Fitting an antibody around a phenylalanine on a DUF6894 protein

A phenylalanine sits in a loop between two strands of our target, a DUF6894 family protein from Sphingomonas, and both chains of the starting antibody Fv close around its ring.

The target sequence: MAIFFTHIMTANGLIADPEGQHFPTLEDACAATEVSARHLVADAIRNGENRVTLEFQIEDKFGVRLAILPVDAKITGGNCIPTK

The starting design: VH: EVQLVQSGGGLVKPGGSLRLSCAASGITLDNKAVSWVRQAPGKGLEWVSVIAKRGKIYYADSVKGRFTISRDNSKNTLYLQMNSLRAEDTAVYYCARLPSDIYDDDNSFYWGQGTLVTVSS VL: DIQMTQSPSSLSASVGDRVTITCRASQSIGYEYNWYQQKPGKAPKLLIYAAYFRLSGVPSRFSGSGSETEFTLTISSLHPDDFATYYCQQDDDSGQMTFGQGTKVEIK

This is the structural model for those sequences.
């Protein structure tokens, strides 16, 4: 088990992970981050946002960045289009 | 262009103290993980201490309570205060800056030139 | 207590040989292994961070592999510049770093 810190870089700055979370491997930490990203995007869209742009950053205990997950999700806006 | 320049080593008697310095130029030490590693003559590498990027400090058990790592950001300098020195602390001491990011070109690992500390009667 | 064993302690090899160096931990420690190269009278050089990530400027013939308790540094085709001592290093949750005892790679 190793401890990983998953921070979120947004347009408004870094949202730090002060506690970290233990995973057996970096691959497991990345998989958990993918799940968190989907939940965060879903919540943002439900709250009225049409686009979510952010980056998850996974660090070790020394602050060395080991992986990133960029997120750019959007709802394409428009009027309902009549079929004919 | 990038340099970590070490100073402060020498000969000291058991029970004595020394302060090692590691001055950086061409790179900043602020907001970076920085470390001390030592190597006794003819022996392998031994970790001493690290300041993590976000400020947490770790020590090897063999030096805990005797050595203090610190950083002066205004001087871009890393220090190791060594107290209650013992013969087994005799080594070449290296300072190092850990990489910031594995993915980018900015993933360099920088080392000082090494400073000999000899603890002998 | 996590104990680290690096093997072999030394080896003789020829230019062009495939060289494999292994570190074993007494229990699983994840992927927090590093590999260092050191030539006599010089500071160490970091080759591999976190088991797999080759640093900038490190030749592609160096690769890291392994998981859990066993990690391996491989030099796919030995070059004259690769005759050196190699160290593995791991860290644990408390931030303790431990180096293996080293593997000296000598010309045959």

That ring is target F62, flanked by E59, D60 and K61 on one side and G63, V64, R65 and L66 on the other. Numbering runs sequentially along each chain, with no antibody scheme. Every structure and binding outcome here is computed, and none has been measured. Each candidate is built on the current lead and compared with it.

We begin with heavy Y103E, in CDR-H3. Its predicted effect is neutral for binding. The tyrosine hydrogen bonds to the backbone of target L66, while the glutamate finds no lasting partner, so that bond appears dispensable.

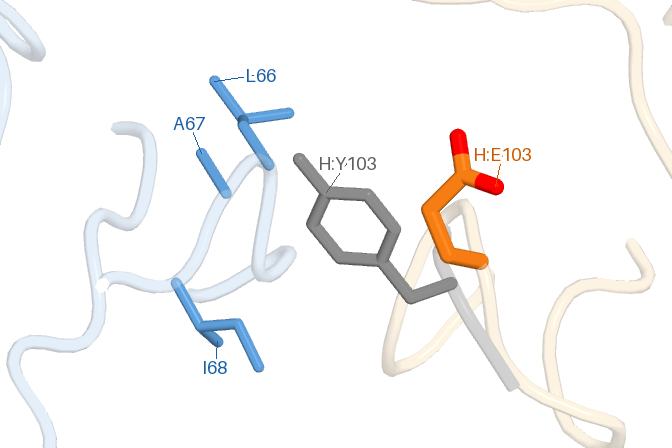
Heavy Y103E near target L66, A67 and I68, with the old side chain gray, the new one orange and the target blue. Dashes in these pictures mark polar contacts in a single prediction; some don't hold up in repeat predictions, and the text doesn't count them.

So, heavy R54I versus the current lead: the variant is predicted to bind more weakly. This CDR-H2 arginine rests against target H7, hydrogen bonds to it and forms a salt bridge with target E59. Isoleucine can supply neither polar interaction, a plausible cause, though its placement is too uncertain to say more.

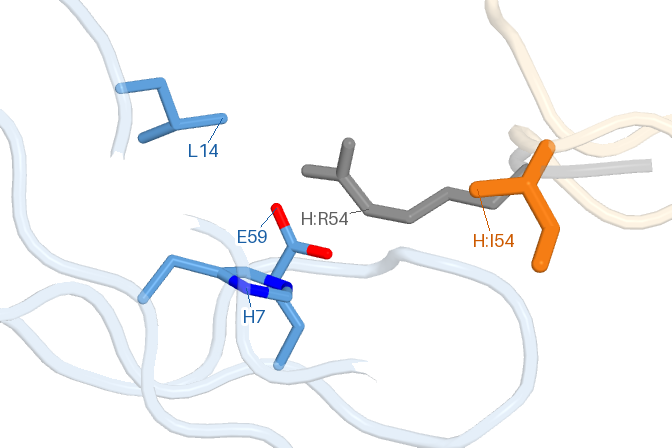
Heavy R54I with target H7, L14 and E59.

For heavy Y58W, also in CDR-H2, the model suggests improved binding. Both residues lie against target K61 and F62, but the larger indole probably covers them more fully. Light D91 also gains packing against that lysine. This candidate becomes the current lead.

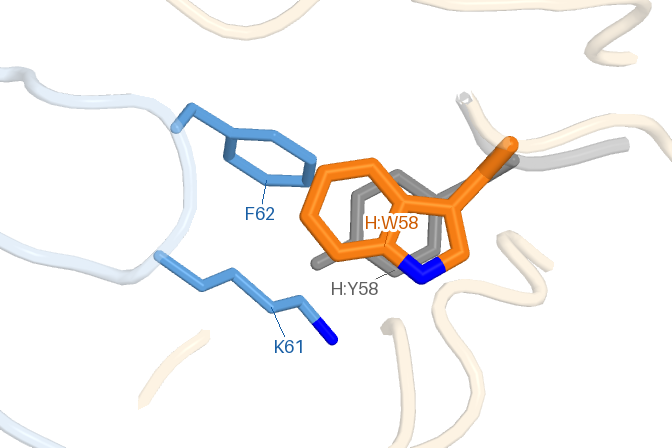
Heavy Y58W beside target K61 and F62.

If light D91N is introduced into CDR-L3, binding is expected to stay about the same. Asparagine keeps the contact with target F62 but gives up the salt bridge and packing with target K61. The charge seems to add little here.

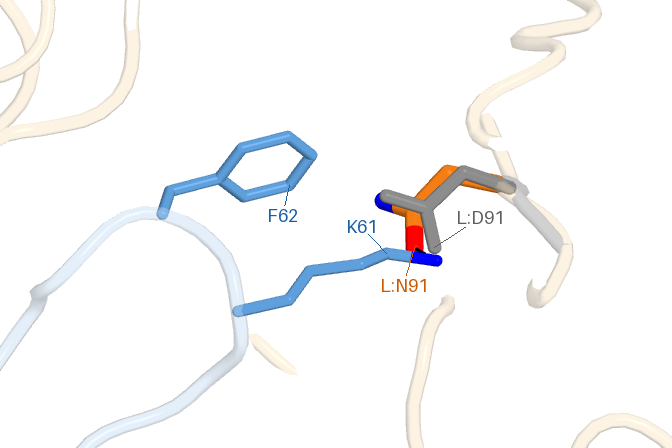
Light D91N beside target K61 and F62.

With light D91G, the binder may well hold the target just as before, by prediction. Glycine loses the F62 contact as well and only grazes target K61, further evidence that the aspartate is expendable. Neither replacement is kept.

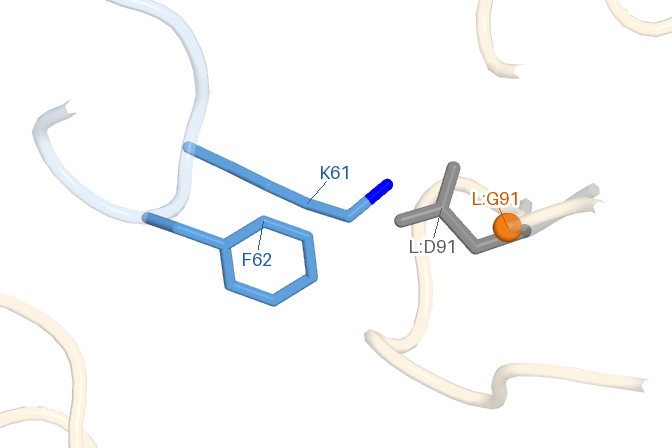
Light D91G with target K61 and F62.

Next is light Y31Q, in CDR-L1, and its computed effect is neutral. The tyrosine leans on target F4 in the current lead, whereas glutamine merely brushes target A2 and P24. Heavy Y103 also loses its backbone hydrogen bond, again at no apparent cost.

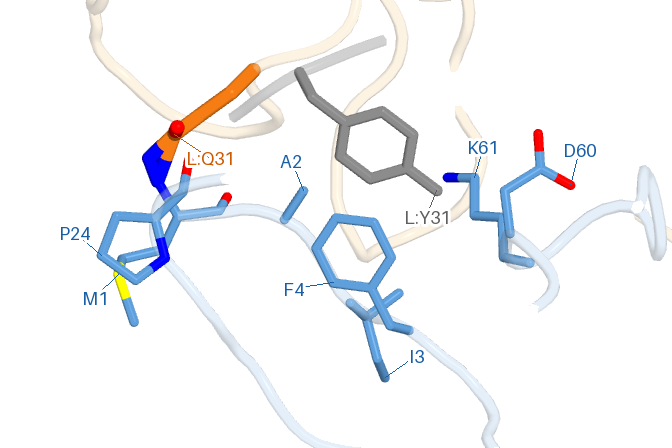
Light Y31Q among target residues including A2, F4 and P24.

Set heavy L98Y against the current lead, and the variant is predicted to bind tighter. This CDR-H3 position touches target F62 and V64 before and after. An aromatic ring likely fills the space beside those hydrophobic side chains better than leucine does. The mutation joins heavy W58 in the lead.

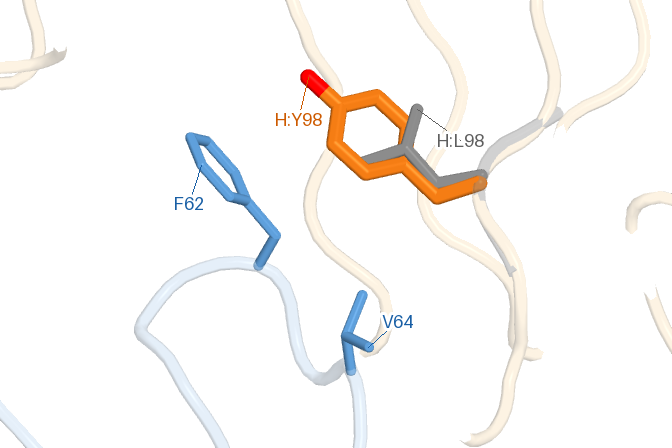
Heavy L98Y beside target F62 and V64.

The model's reading of heavy K53R, in CDR-H2, is essentially unaltered binding. Arginine preserves the salt bridge to target E59, the backbone bond to F62 and the packing on G63, and adds a hydrogen bond to the G63 backbone. But it also brings positive charge close to target R65, and heavy R54 loses its bond to target H7. The gains and losses may cancel, and lysine stays.

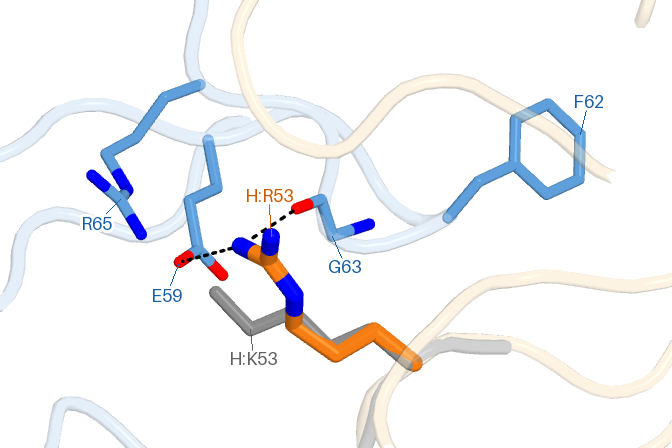
Heavy K53R with target E59, F62, G63 and R65.

If heavy R54K + heavy D101W are introduced, predicted binding weakens sharply. Lysine keeps the charge at position 54 but holds on to neither target H7 nor E59. In CDR-H3, tryptophan spreads across target R65, L66 and A67 but forfeits the aspartate's salt bridge to R65. Either mutation, or both, could be responsible.

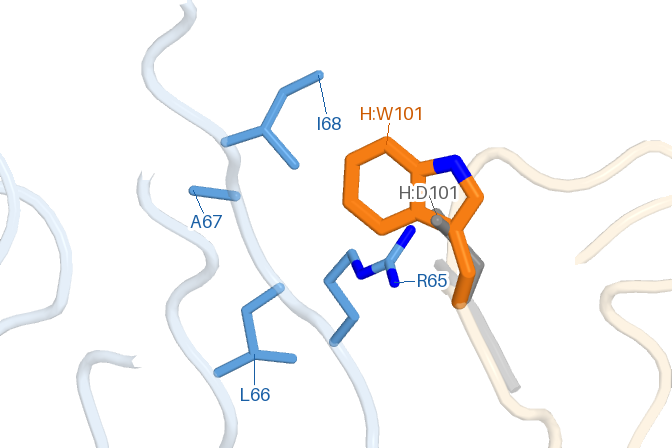
Heavy D101W with target R65, L66, A67 and I68.

With heavy Y98R + light Y31L, the modelled binder may well grip less avidly. Arginine still touches target F62 and V64, while leucine reaches target T25 from a position that has no stable contact in the current lead. Putting a charge against a hydrophobic patch is a plausible penalty, but the pairing leaves the cause open.

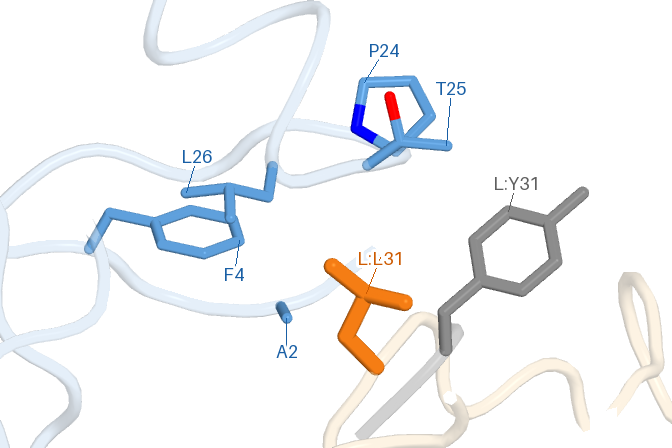
Light Y31L near target A2, F4, P24, T25 and L26.

Heavy D101L comes next, with a predicted effect that is unfavorable for binding. Leucine trades the salt bridge and packing with target R65 for contact with V64, and heavy I102 loses its backbone bond to R65. New contacts appear, from heavy I102 to target R65, heavy Y103 to target E55 and light F53 to target L66, but apparently cannot replace the polar ones.

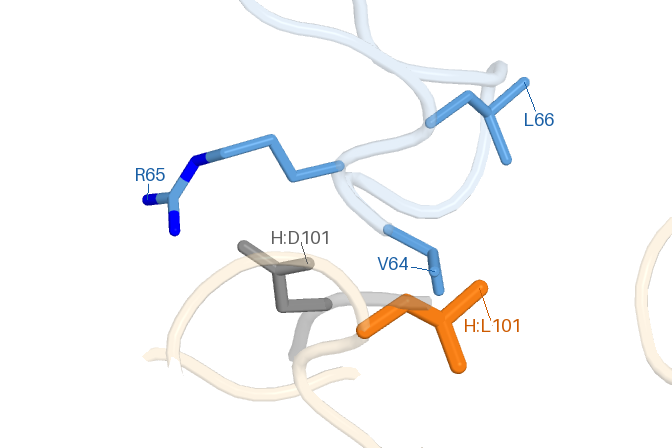
Heavy D101L with target V64, R65 and L66.

Heavy I102L versus the current lead: the two are predicted to bind about equally. The side chain shifts from target L66 to V64, and the backbone bond to target R65 survives. Either hydrophobic neighbor seems to serve, and isoleucine stays.

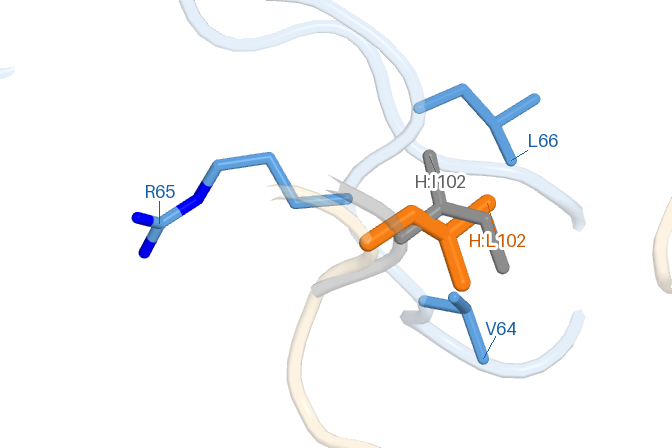
Heavy I102L with target V64, R65 and L66.

For light Y31E + light D91T, the model points to improved binding. Unlike the tyrosine, glutamate settles against target T25 and hydrogen bonds to the backbone of L26. Threonine keeps the contact with target F62 and exchanges the K61 salt bridge for a backbone hydrogen bond, while light E32 and light D93 each gain a salt bridge to that lysine. Neither mutation is tested alone, so the credit belongs to the pair, and both enter the lead.

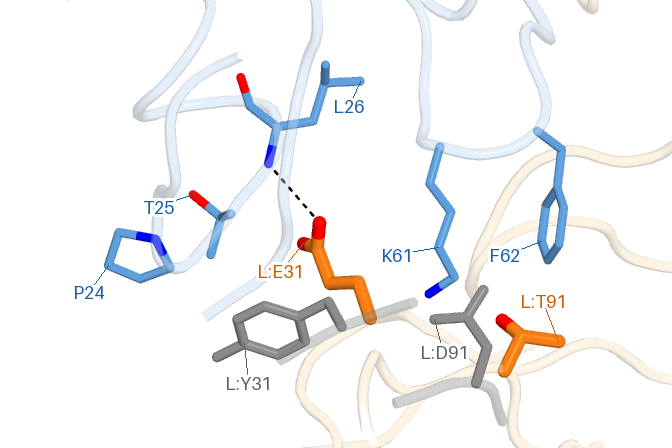
Light Y31E + light D91T with target P24, T25, L26, K61 and F62.

If light Y49N is introduced into the framework, binding is expected to weaken greatly. The tyrosine hydrogen bonds to target D60 and lies against D60, V64 and L66. Asparagine, probably too short, maintains none of this, and light E31 loses its bond to target L26 too.

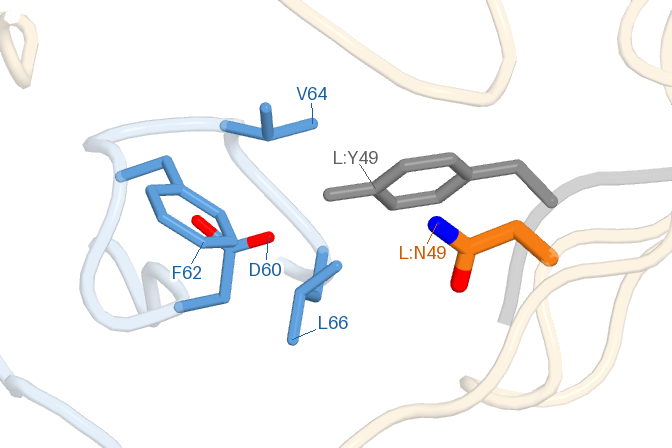
Light Y49N with target D60, F62, V64 and L66.

With light F53M, in CDR-L2, the prediction is that the binder may well bind just as before. Methionine touches target L66 in place of L26, and heavy I102 picks up target V64. One hydrophobic contact seems to stand in for another, and the lead is unchanged.

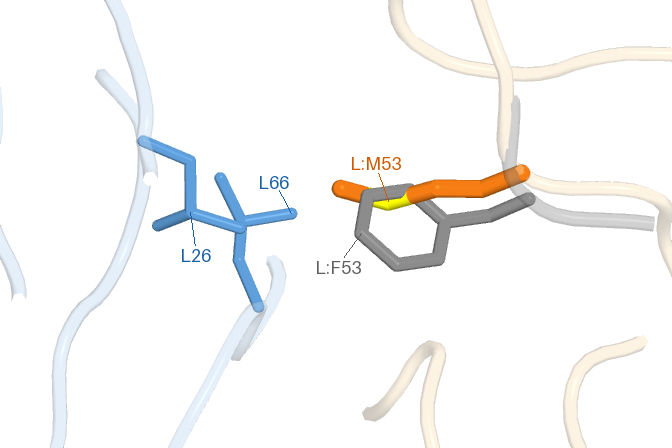
Light F53M with target L26 and L66.

Now heavy D101Q, whose computed effect is neutral. Glutamine still lies against target R65 and replaces the salt bridge with a hydrogen bond. Read alongside the leucine result, this suggests that a polar partner matters more than a negative charge. Aspartate stays.

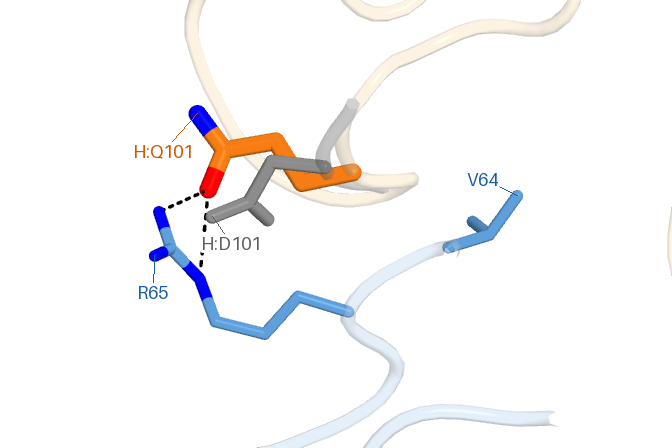
Heavy D101Q with target V64 and R65.

So, heavy R54H + light D92Q versus the current lead: predicted binding is about the same. Histidine lets go of target H7 but hydrogen bonds to E59. In CDR-L3, glutamine makes a backbone hydrogen bond to target K61, which the aspartate hardly reaches, while light D93 loses its salt bridge there. One mutation could be masking the other, and neither is kept.

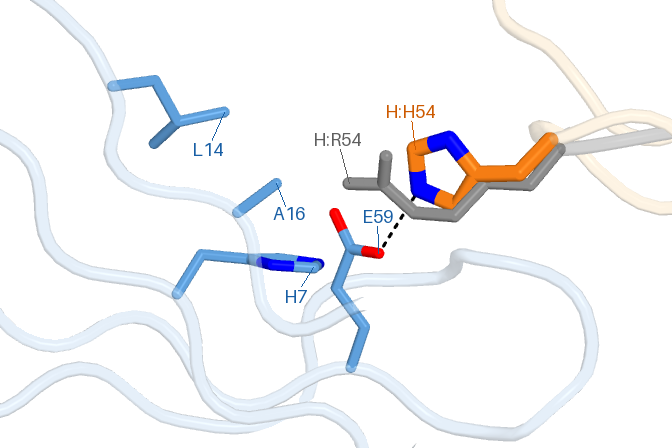
Heavy R54H with target H7, L14, A16 and E59.

The best design overall carries heavy Y58W + heavy L98Y + light Y31E + light D91T. It is predicted to bind far better than the start, and its modelled interface is confident.

Its sequence: VH: EVQLVQSGGGLVKPGGSLRLSCAASGITLDNKAVSWVRQAPGKGLEWVSVIAKRGKIWYADSVKGRFTISRDNSKNTLYLQMNSLRAEDTAVYYCARYPSDIYDDDNSFYWGQGTLVTVSS VL: DIQMTQSPSSLSASVGDRVTITCRASQSIGEEYNWYQQKPGKAPKLLIYAAYFRLSGVPSRFSGSGSETEFTLTISSLHPDDFATYYCQQTDDSGQMTFGQGTKVEIK

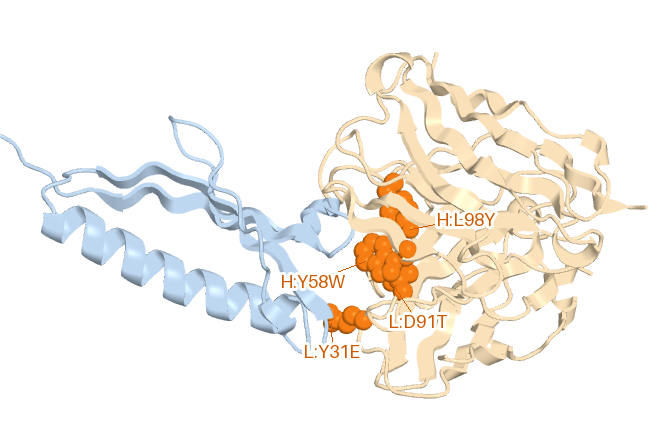
The whole final complex, with the target pale blue, the binder pale orange and the side chains that differ from the start as orange spheres.

What does this target want? The predictions favor large aromatics around target F62, with tryptophan at heavy 58 and tyrosine at heavy 98. Heavy A33, V50 and A52 and light M97 complete that enclosure, though they go untested. Tyrosine is also favored at light 49, bonding to target D60 while covering V64 and L66.

Around this core, the predictions favor polar partners: lysine or arginine at heavy 53 and a residue at heavy 54 that reaches target E59, arginine being the best supported. Target R65 suits aspartate or glutamine at heavy 101, along with backbone bonds from heavy 100 and 102. Light E31 and T91 are favored together, with light E32 and D93 meeting target K61. There is more latitude at heavy 103, and for hydrophobic swaps at heavy 102 and light 53.

The predictions argue against shrinking light Y49 to asparagine and against aliphatic side chains at heavy 54 or 101. Lysine at heavy 54, tryptophan at heavy 101 and arginine at heavy 98 also deserve caution, although each appears only in a pair.